# Recognition of a BrnT family toxin by a nanobody

The target was a bacterial BrnT family toxin.

Target sequence: MARLVTHGSFVWDEEKEAYNKQVHKIGFAEASQAFFDPNRVIAVDEAHSKIEERSFCIGKVGNRIATVRFTCRGSKIRIIGAGFWRKGRKLYEKKKKQN

Starting nanobody, numbered sequentially along the chain: QVQLVETGGGLVQPGGSLRLSCTASGFTFSKAGMNWVRQAPGKGLEWLSGIMGGVDITYYADSVKGRFTISRDNAKNTLYLQMNSLQPDDTAVYFCAKGRNPFSAGPNDLYDMDYWGQGTQVTVSS

Co-folded model of the target and the binder:
Amino acid sequence: MARLVTHGSFVWDEEKEAYNKQVHKIGFAEASQAFFDPNRVIAVDEAHSKIEERSFCIGKVGNRIATVRFTCRGSKIRIIGAGFWRKGRKLYEKKKKQN
Amino acid sequence: QVQLVETGGGLVQPGGSLRLSCTASGFTFSKAGMNWVRQAPGKGLEWLSGIMGGVDITYYADSVKGRFTISRDNAKNTLYLQMNSLQPDDTAVYFCAKGRNPFSAGPNDLYDMDYWGQGTQVTVSS
């Protein structure tokens, strides 16, 4: 039985968060801050929407740019992974300049 | 067929308030990212505020933060923009816009809206 943590508009698997903290040095509560950045970039891969929804929120977390993998679950956002990837940061900075 | 209809515009004195409404049909409103965008005379589009689909996360442009409030009523399929402390520089046509995906509710999505209302005129003048 998966243990889900609820945090405001967000939900996640406790064990997945623990792994993410260990490997990527960011927890999902901290990662959720990216969604409140008005300059965040949302990437949705429609080709995988029927098998696995692949959505990424790229936004500011403190002084860094996080890439957060998520899916929508009812009225909540389920966070399934997060990291500080150079590719995501470059996309964020590119989109910010275009706006 | 998707339809967005804005109402509530008009003439108001500086410092005044207006509440805009946008009635939506033809799509699942509660799951849509919704936005307010304005166009001042002779100017380009300015994204003002957005609210994500499925969740009540809201975003504001710096130019309106603290003065404008976006909200939605999913039971009435209606998006709102409460505008306070209006100034002449707020004079514009105000548009309701549906984002291409549920999360299209920010300034980076301005040129990726799939449906727009006709707009409503707001004039702030003494």

All structures and outcomes here were computed rather than measured, so every effect on binding is a prediction.

Trial 1. Asparagine in place of Phe103 and glutamine in place of Gly106, both in the nanobody's CDR3, gave a design predicted to bind worse than the start. Phe103 had rested against the target's Ile42, Phe70 and Cys72, its backbone hydrogen-bonded to target Arg40, while Gly106 had grazed target Pro38 and Arg40. The variant could not be placed reliably. Taking an aromatic ring from a hydrophobic patch was a plausible cost, although glutamine may have contributed. The starting design remained the incumbent, the best so far.

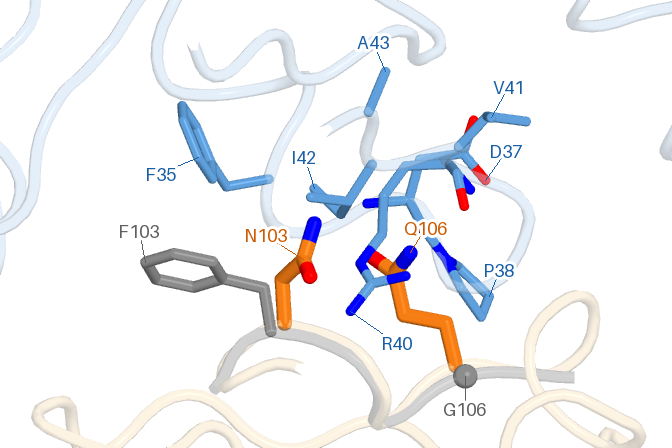
Asn103 and Gln106 laid onto the earlier pose near target Pro38, Arg40 and Ile42, with old side chains gray, new ones orange and target residues blue. In every panel, a dashed line is a polar contact in that particular model; only those that persist from model to model count as bonds in the text.

Trial 2. With alanine in place of Tyr59 in CDR2 and arginine in place of Pro102 in CDR3, the modelled interface improved. Tyr59 had covered target Phe35 through Pro38 and Arg40, hydrogen-bonding to Arg40 and the Phe35 backbone; alanine touched only Pro38. Arg102 reached target Cys72, where proline had made no stable contact. The binder's Trp47, Met52 and Ile57 gained packing against target Pro38, Arg40 and Phe35, respectively, though Phe103 lost its backbone hydrogen bond. Removing the bulky tyrosine may have let its neighbours settle closer. Both changes were carried forward.

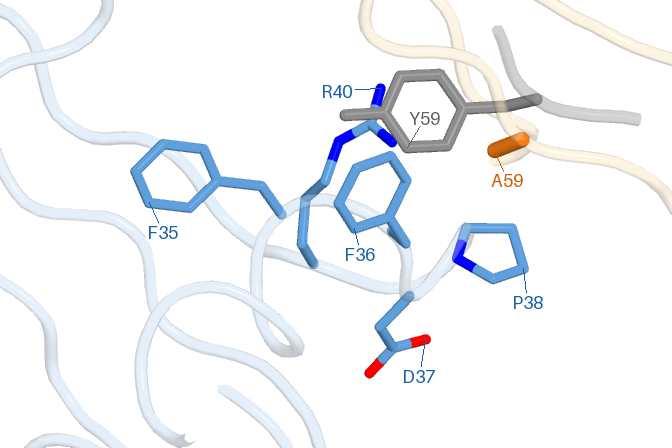
Alanine in place of Tyr59, beside target Phe35, Phe36, Pro38 and Arg40.

Trial 3. Tryptophan in place of Met52 in CDR2 and valine in place of Gly106 made predicted binding far worse. Met52 had lain against target Arg40, and Gly106 had skimmed target Pro38 and Arg40. No dependable pose emerged. Both changes added bulk near the same target loop, so crowding at either position was possible.

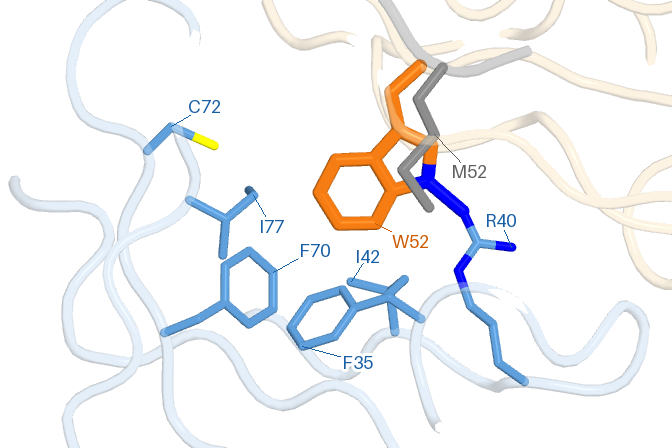
Tryptophan in place of Met52, with target Phe35, Arg40, Ile42 and Phe70.

Trial 4. Leucine in place of Gly54 in CDR2 and glycine in place of Pro107 in CDR3 improved the modelled interface greatly. Pro107 had packed against target Pro38, whereas Gly107 formed a main-chain hydrogen bond with that residue's backbone. Glycine has the amide hydrogen and flexibility that proline lacks, which probably suited pairing with this loop. Leu54, like the glycine before it, only brushed target Gly74 and Ser75, and binder Met52 lost its packing on Arg40. The new bond was the more visible explanation, but the changes were not separated. Both entered the incumbent.

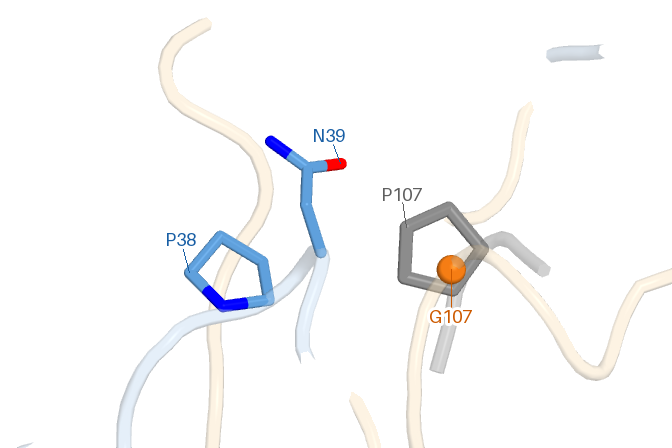
Glycine in place of Pro107, beside target Pro38 and Asn39.

Trial 5. A variant with tyrosine in place of Met52 and glutamate in place of Ile57, both in CDR2, was predicted to bind far worse than the new incumbent. Ile57 had nestled against target Ser9, Phe10, Phe35 and Phe36, while Met52 had made only glancing contact. The variant found no convincing pose. A carboxylate is costly to bury among aromatic rings, making glutamate a likely liability, though tyrosine could not be excluded.

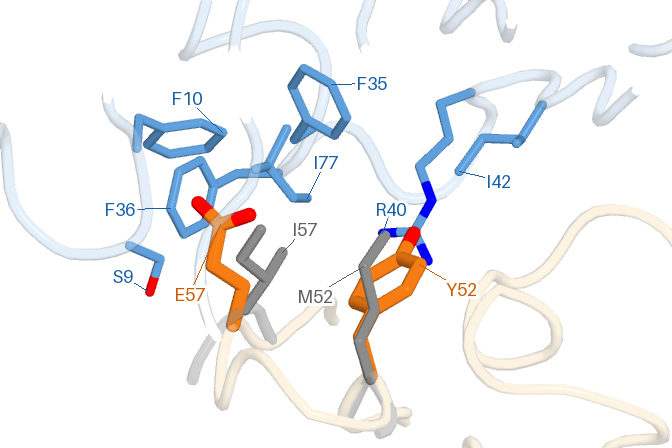
Glu57 and Tyr52 laid onto the earlier pose, with target Ser9, Phe10, Phe35, Phe36 and Arg40.

Trial 6. With glutamate in place of Gly106 and isoleucine in place of Asn108 in CDR3, the modelled interface deteriorated sharply. Asn108 had hydrogen-bonded to the target backbone at Asn39 and Arg40, and also to target Asn99. Isoleucine's side chain can form no such bonds, and glutamate brought bulk and charge beside the same loop. Either could have been responsible, but there was no trustworthy pose to examine.

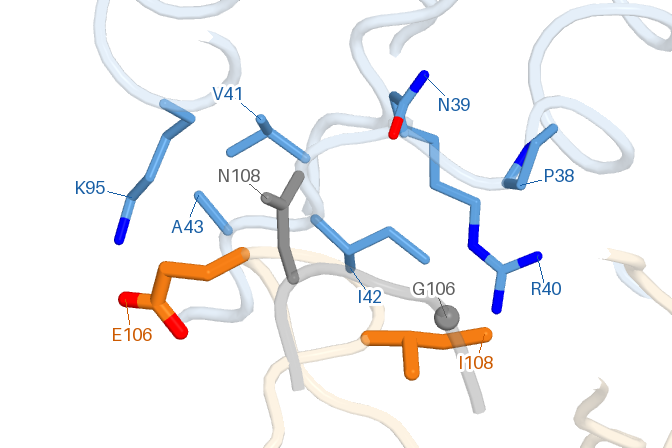
Ile108 and Glu106 laid onto the earlier pose, with target Pro38, Asn39, Arg40 and Lys95.

Trial 7. Tyrosine in place of Ala59 and proline in place of Arg102 restored two starting residues, and predicted binding became far worse. Tyrosine recovered its hydrogen bonds to target Phe35 and Arg40. Position 102 left target Cys72 and, along with Phe103, met target Ile51. Meanwhile the binder's Trp47, Ile57 and Phe103 lost their packing against target Pro38, Phe35 and Val44, respectively. The tyrosine's own rich contacts apparently did not repay the losses elsewhere.

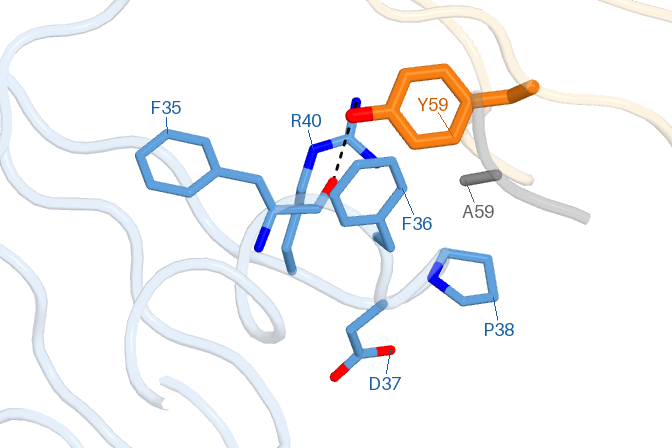
Tyrosine in place of Ala59, with target Phe35, Phe36, Pro38 and Arg40.

Trial 8. Glutamate in place of both Thr58 in CDR2 and Asn108 caused a large deterioration in the modelled interface. Position 58 only grazed target Phe36, before and after. Glu108 kept a hydrogen bond to target Asn99 and lay against target Asn39 and Lys95, but lost the bonds to the Asn39 and Arg40 backbone. Asparagine's amide can donate hydrogen bonds and a carboxylate cannot, which suggested that polarity alone was insufficient here.

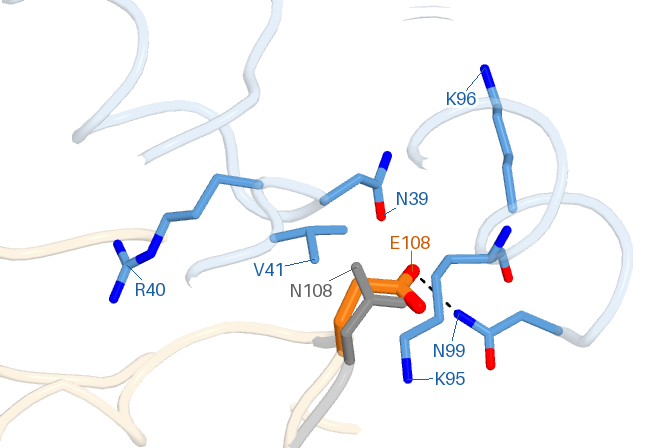
Glutamate in place of Asn108, with target Asn39, Arg40, Lys95 and Asn99.

Trial 9. Given tryptophan in place of Met52 and serine in place of Leu54, the nanobody was predicted to bind worse. Methionine had only brushed the target, whereas tryptophan packed against its Phe35, Ile42, Phe70 and Ile77. However, binder Val55 lost its packing on target Lys76, and binder Ile57 on target Ser9. Ser54 remained as marginal a contact as leucine. The large ring may have gained its place by displacing the rest of CDR2, or losing leucine may have altered the loop.

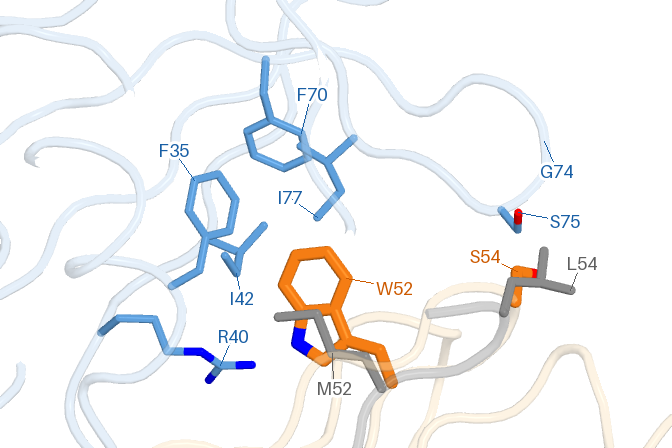
Trp52 and Ser54 in the binder, with target Phe35, Ile42, Phe70, Gly74, Ser75 and Ile77.

Trial 10. Glutamate in place of both Gly106 and Gly107 left predicted binding far worse. Gly107 had supplied the backbone hydrogen bond to target Pro38, with Gly106 lying lightly alongside. The variant had no reliable pose. Adjacent charged side chains, on a less flexible backbone, plausibly kept CDR3 from following the target loop.

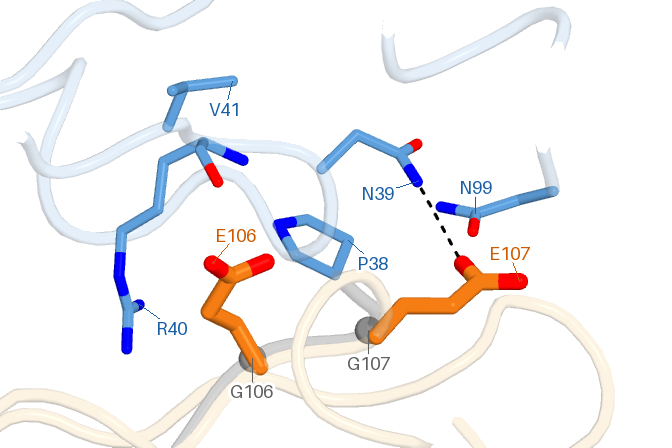
Glutamates in place of Gly106 and Gly107, near target Pro38, Asn39 and Arg40.

Trial 11. With glycine in place of Leu54 and tyrosine in place of Ala59, the modelled interface deteriorated severely. Position 54 still only brushed the target. Tyr59 regained its original contacts, and binder Asp109 formed a salt bridge with target Arg40. Against this, binder Ile57 and Arg102 came away from target Phe35 and Cys72, respectively, and binder Ala105 lost a backbone hydrogen bond to Arg40. Tyrosine again coincided with losses elsewhere, this time with Arg102 still present.

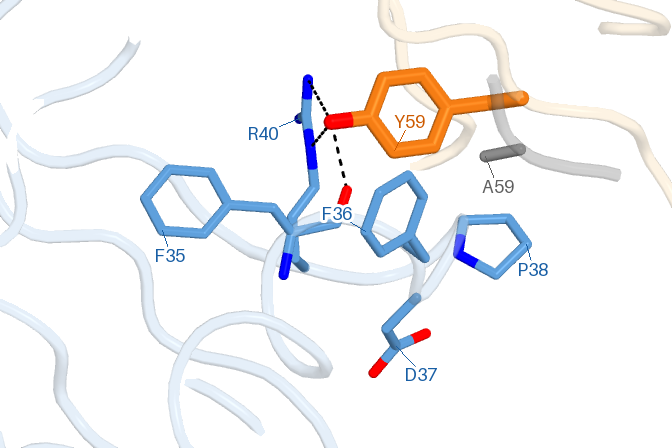
Tyrosine in place of Ala59, alongside target Phe35 through Pro38 and Arg40.

Trial 12. Lysine in place of Arg100 and glycine in place of Asp112, both in CDR3, left predicted binding essentially unchanged. Neither position held a persistent target contact before or after, which probably explained the tolerance. The incumbent was retained.

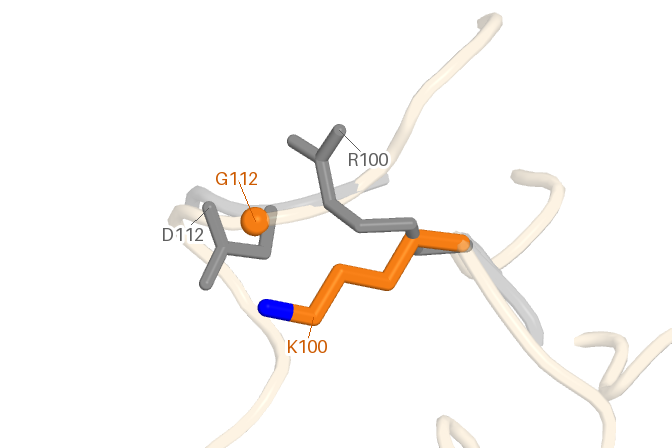
Lysine in place of Arg100 and glycine in place of Asp112, with no target residue near enough to draw.

Trial 13. Aspartate in place of Ala105 in CDR3 and glutamate in place of Gly106 produced a design predicted to bind far worse. The nanobody adopted a different pose. Ala105 had bonded through its backbone to target Arg40, but Asp105 merely grazed target Leu4, and Glu106 had no lasting partner. Placing acids near an arginine evidently did not guarantee a salt bridge; the shape of the binder loop may have mattered more.

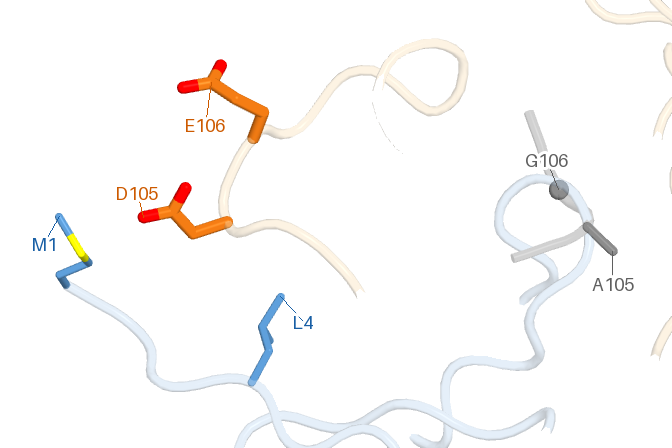
Asp105 and Glu106, with the old binder laid onto the new pose near target Met1 and Leu4.

Trial 14. Leucine in place of Phe103 and tryptophan in place of Ala105 made the modelled interface deteriorate greatly. Phe103 had covered Ile42, Val44, Phe70 and Cys72 on the target's strands, and the Ala105 backbone had engaged target Arg40. No secure placement was found. Leucine, though hydrophobic, may have covered the patch less fully, or tryptophan may have lacked room.

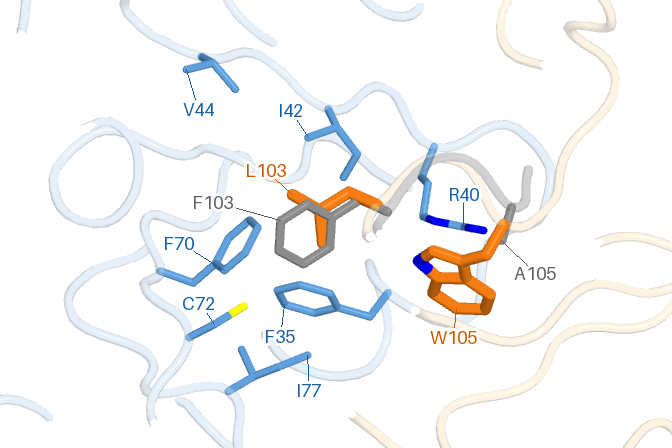
Leu103 and Trp105 in the binder, with target Arg40, Ile42, Val44, Phe70 and Cys72.

Trial 15. With glutamine in place of Ile57 and isoleucine in place of Arg102, binding was predicted to be far worse. Ile57 had occupied the patch around target Phe10, Phe35 and Phe36, and Arg102 had leaned on target Cys72. The new pose was too uncertain to interpret. As in trial 5, a polar side chain at 57 seemed ill suited to the aromatic surface, but again it had not been tested alone.

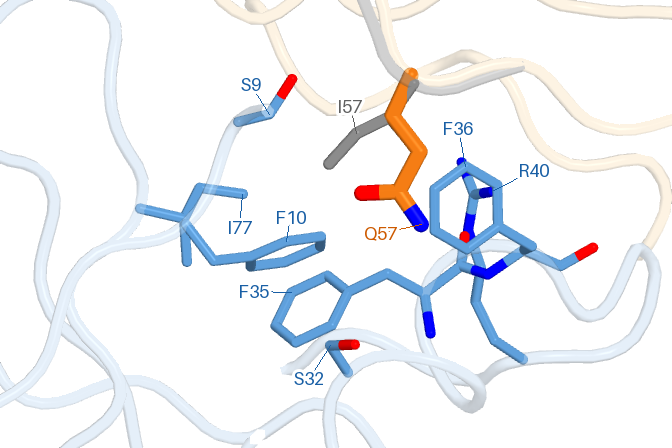
Glutamine in place of Ile57, laid onto the earlier pose near target Ser9, Phe10, Phe35 and Phe36.

Trial 16. Tyrosine in place of both Ala59 and Ala105 brought a steep deterioration in the modelled interface. The alanines had met target Pro38 and Arg40, respectively, and the variant could not be positioned with confidence. Two large rings may have been more than the space around this target loop allowed.

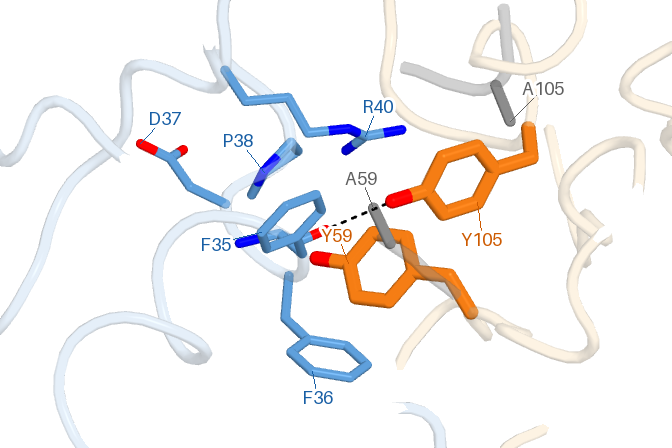
Tyrosines in place of Ala59 and Ala105, with target Phe35, Phe36, Pro38 and Arg40.

Trial 17. A design carrying tyrosine in place of Ala59 and valine in place of Arg102 was predicted to bind far worse. Tyrosine made its familiar packing and hydrogen bonds, but valine did not keep arginine's contact with target Cys72. The binder's Trp47, Ile57 and Phe103 lost packing against target Pro38, Ser9 and Val44, respectively. The resemblance to trial 7 suggested that alanine and arginine together allowed a better overall fit.

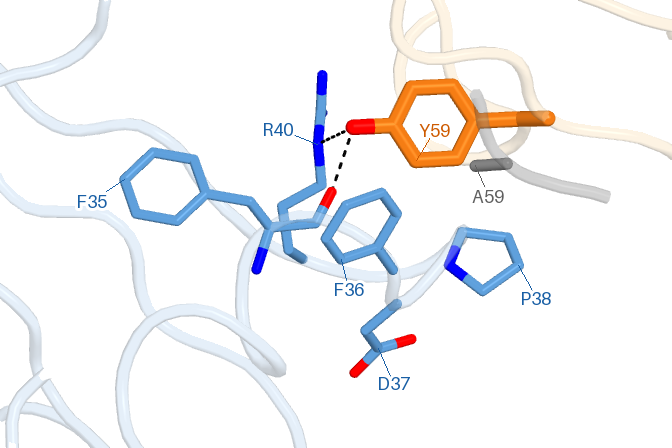
Tyrosine in place of Ala59, next to target Phe35, Phe36, Asp37, Pro38 and Arg40.

Trial 18. With aspartate in place of Met52 and histidine in place of Asp56, both in CDR2, the modelled interface deteriorated sharply. Asp52 replaced methionine's glancing contacts with a salt bridge to target Arg40, while His56 lost aspartate's faint touch on target Ser9. Binder Asn108 gained packing against target Asn39 and Lys95, but Ala105 lost its backbone bond to Arg40. The salt bridge may have competed for that arginine, although the contacts did not clearly explain so large a decline.

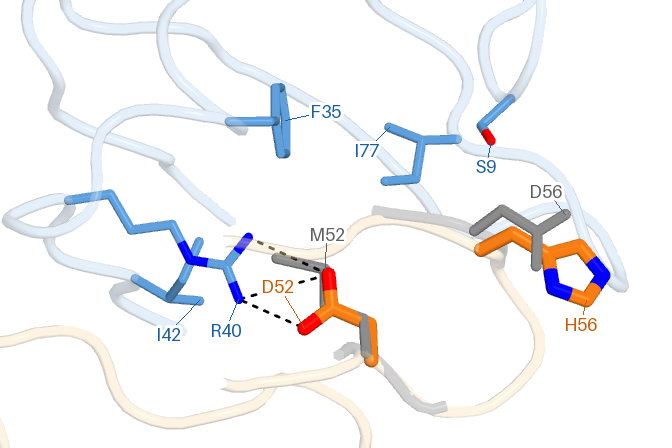
Asp52 and His56 in the binder, with target Ser9, Phe35, Arg40 and Ile42.

The best design overall came from trial 4 and was predicted to bind far better than the start, with a confidently modelled interface. It carried leucine in place of Gly54, alanine in place of Tyr59, arginine in place of Pro102 and glycine in place of Pro107.

Final nanobody: QVQLVETGGGLVQPGGSLRLSCTASGFTFSKAGMNWVRQAPGKGLEWLSGIMGLVDITAYADSVKGRFTISRDNAKNTLYLQMNSLQPDDTAVYFCAKGRNRFSAGGNDLYDMDYWGQGTQVTVSS

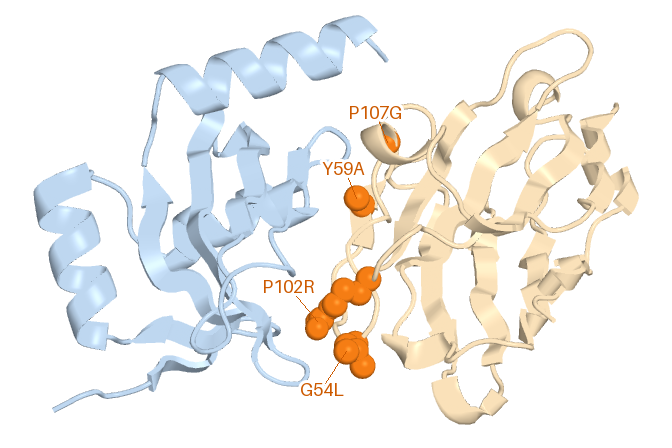
The whole final complex, with the target pale blue, the binder pale orange and side chains that differ from the start as orange spheres.

The predictions favored a binder that covered two hydrophobic patches and followed the target's Pro38 to Arg40 loop. An aliphatic Ile57 suited target Phe10, Phe35 and Phe36, with Val55 nearby against target Ser75 and Lys76. An aromatic Phe103 suited target Ile42, Val44, Phe70 and Cys72, with the long Arg102 also reaching Cys72. Along the loop, a small Ala59 and framework Trp47 met target Pro38, the backbones of Ala105 and Gly107 supplied hydrogen bonds on either side of Gly106, and the amide-bearing Asn108 engaged the target backbone. Leu54 belonged to the favored combination, although its contacts did not explain why.

Because changes came in pairs, preferences at single positions remained inferences. With that limit, the predictions favored avoiding polar residues at binder positions 57 and 103, bulk at 59, bulk or negative charge from 105 to 107, loss of the amide at 108, and aromatic or acidic replacements for Met52. Extra contacts at one position, even a salt bridge to target Arg40, were not favored when the surrounding packing and backbone hydrogen bonds gave way.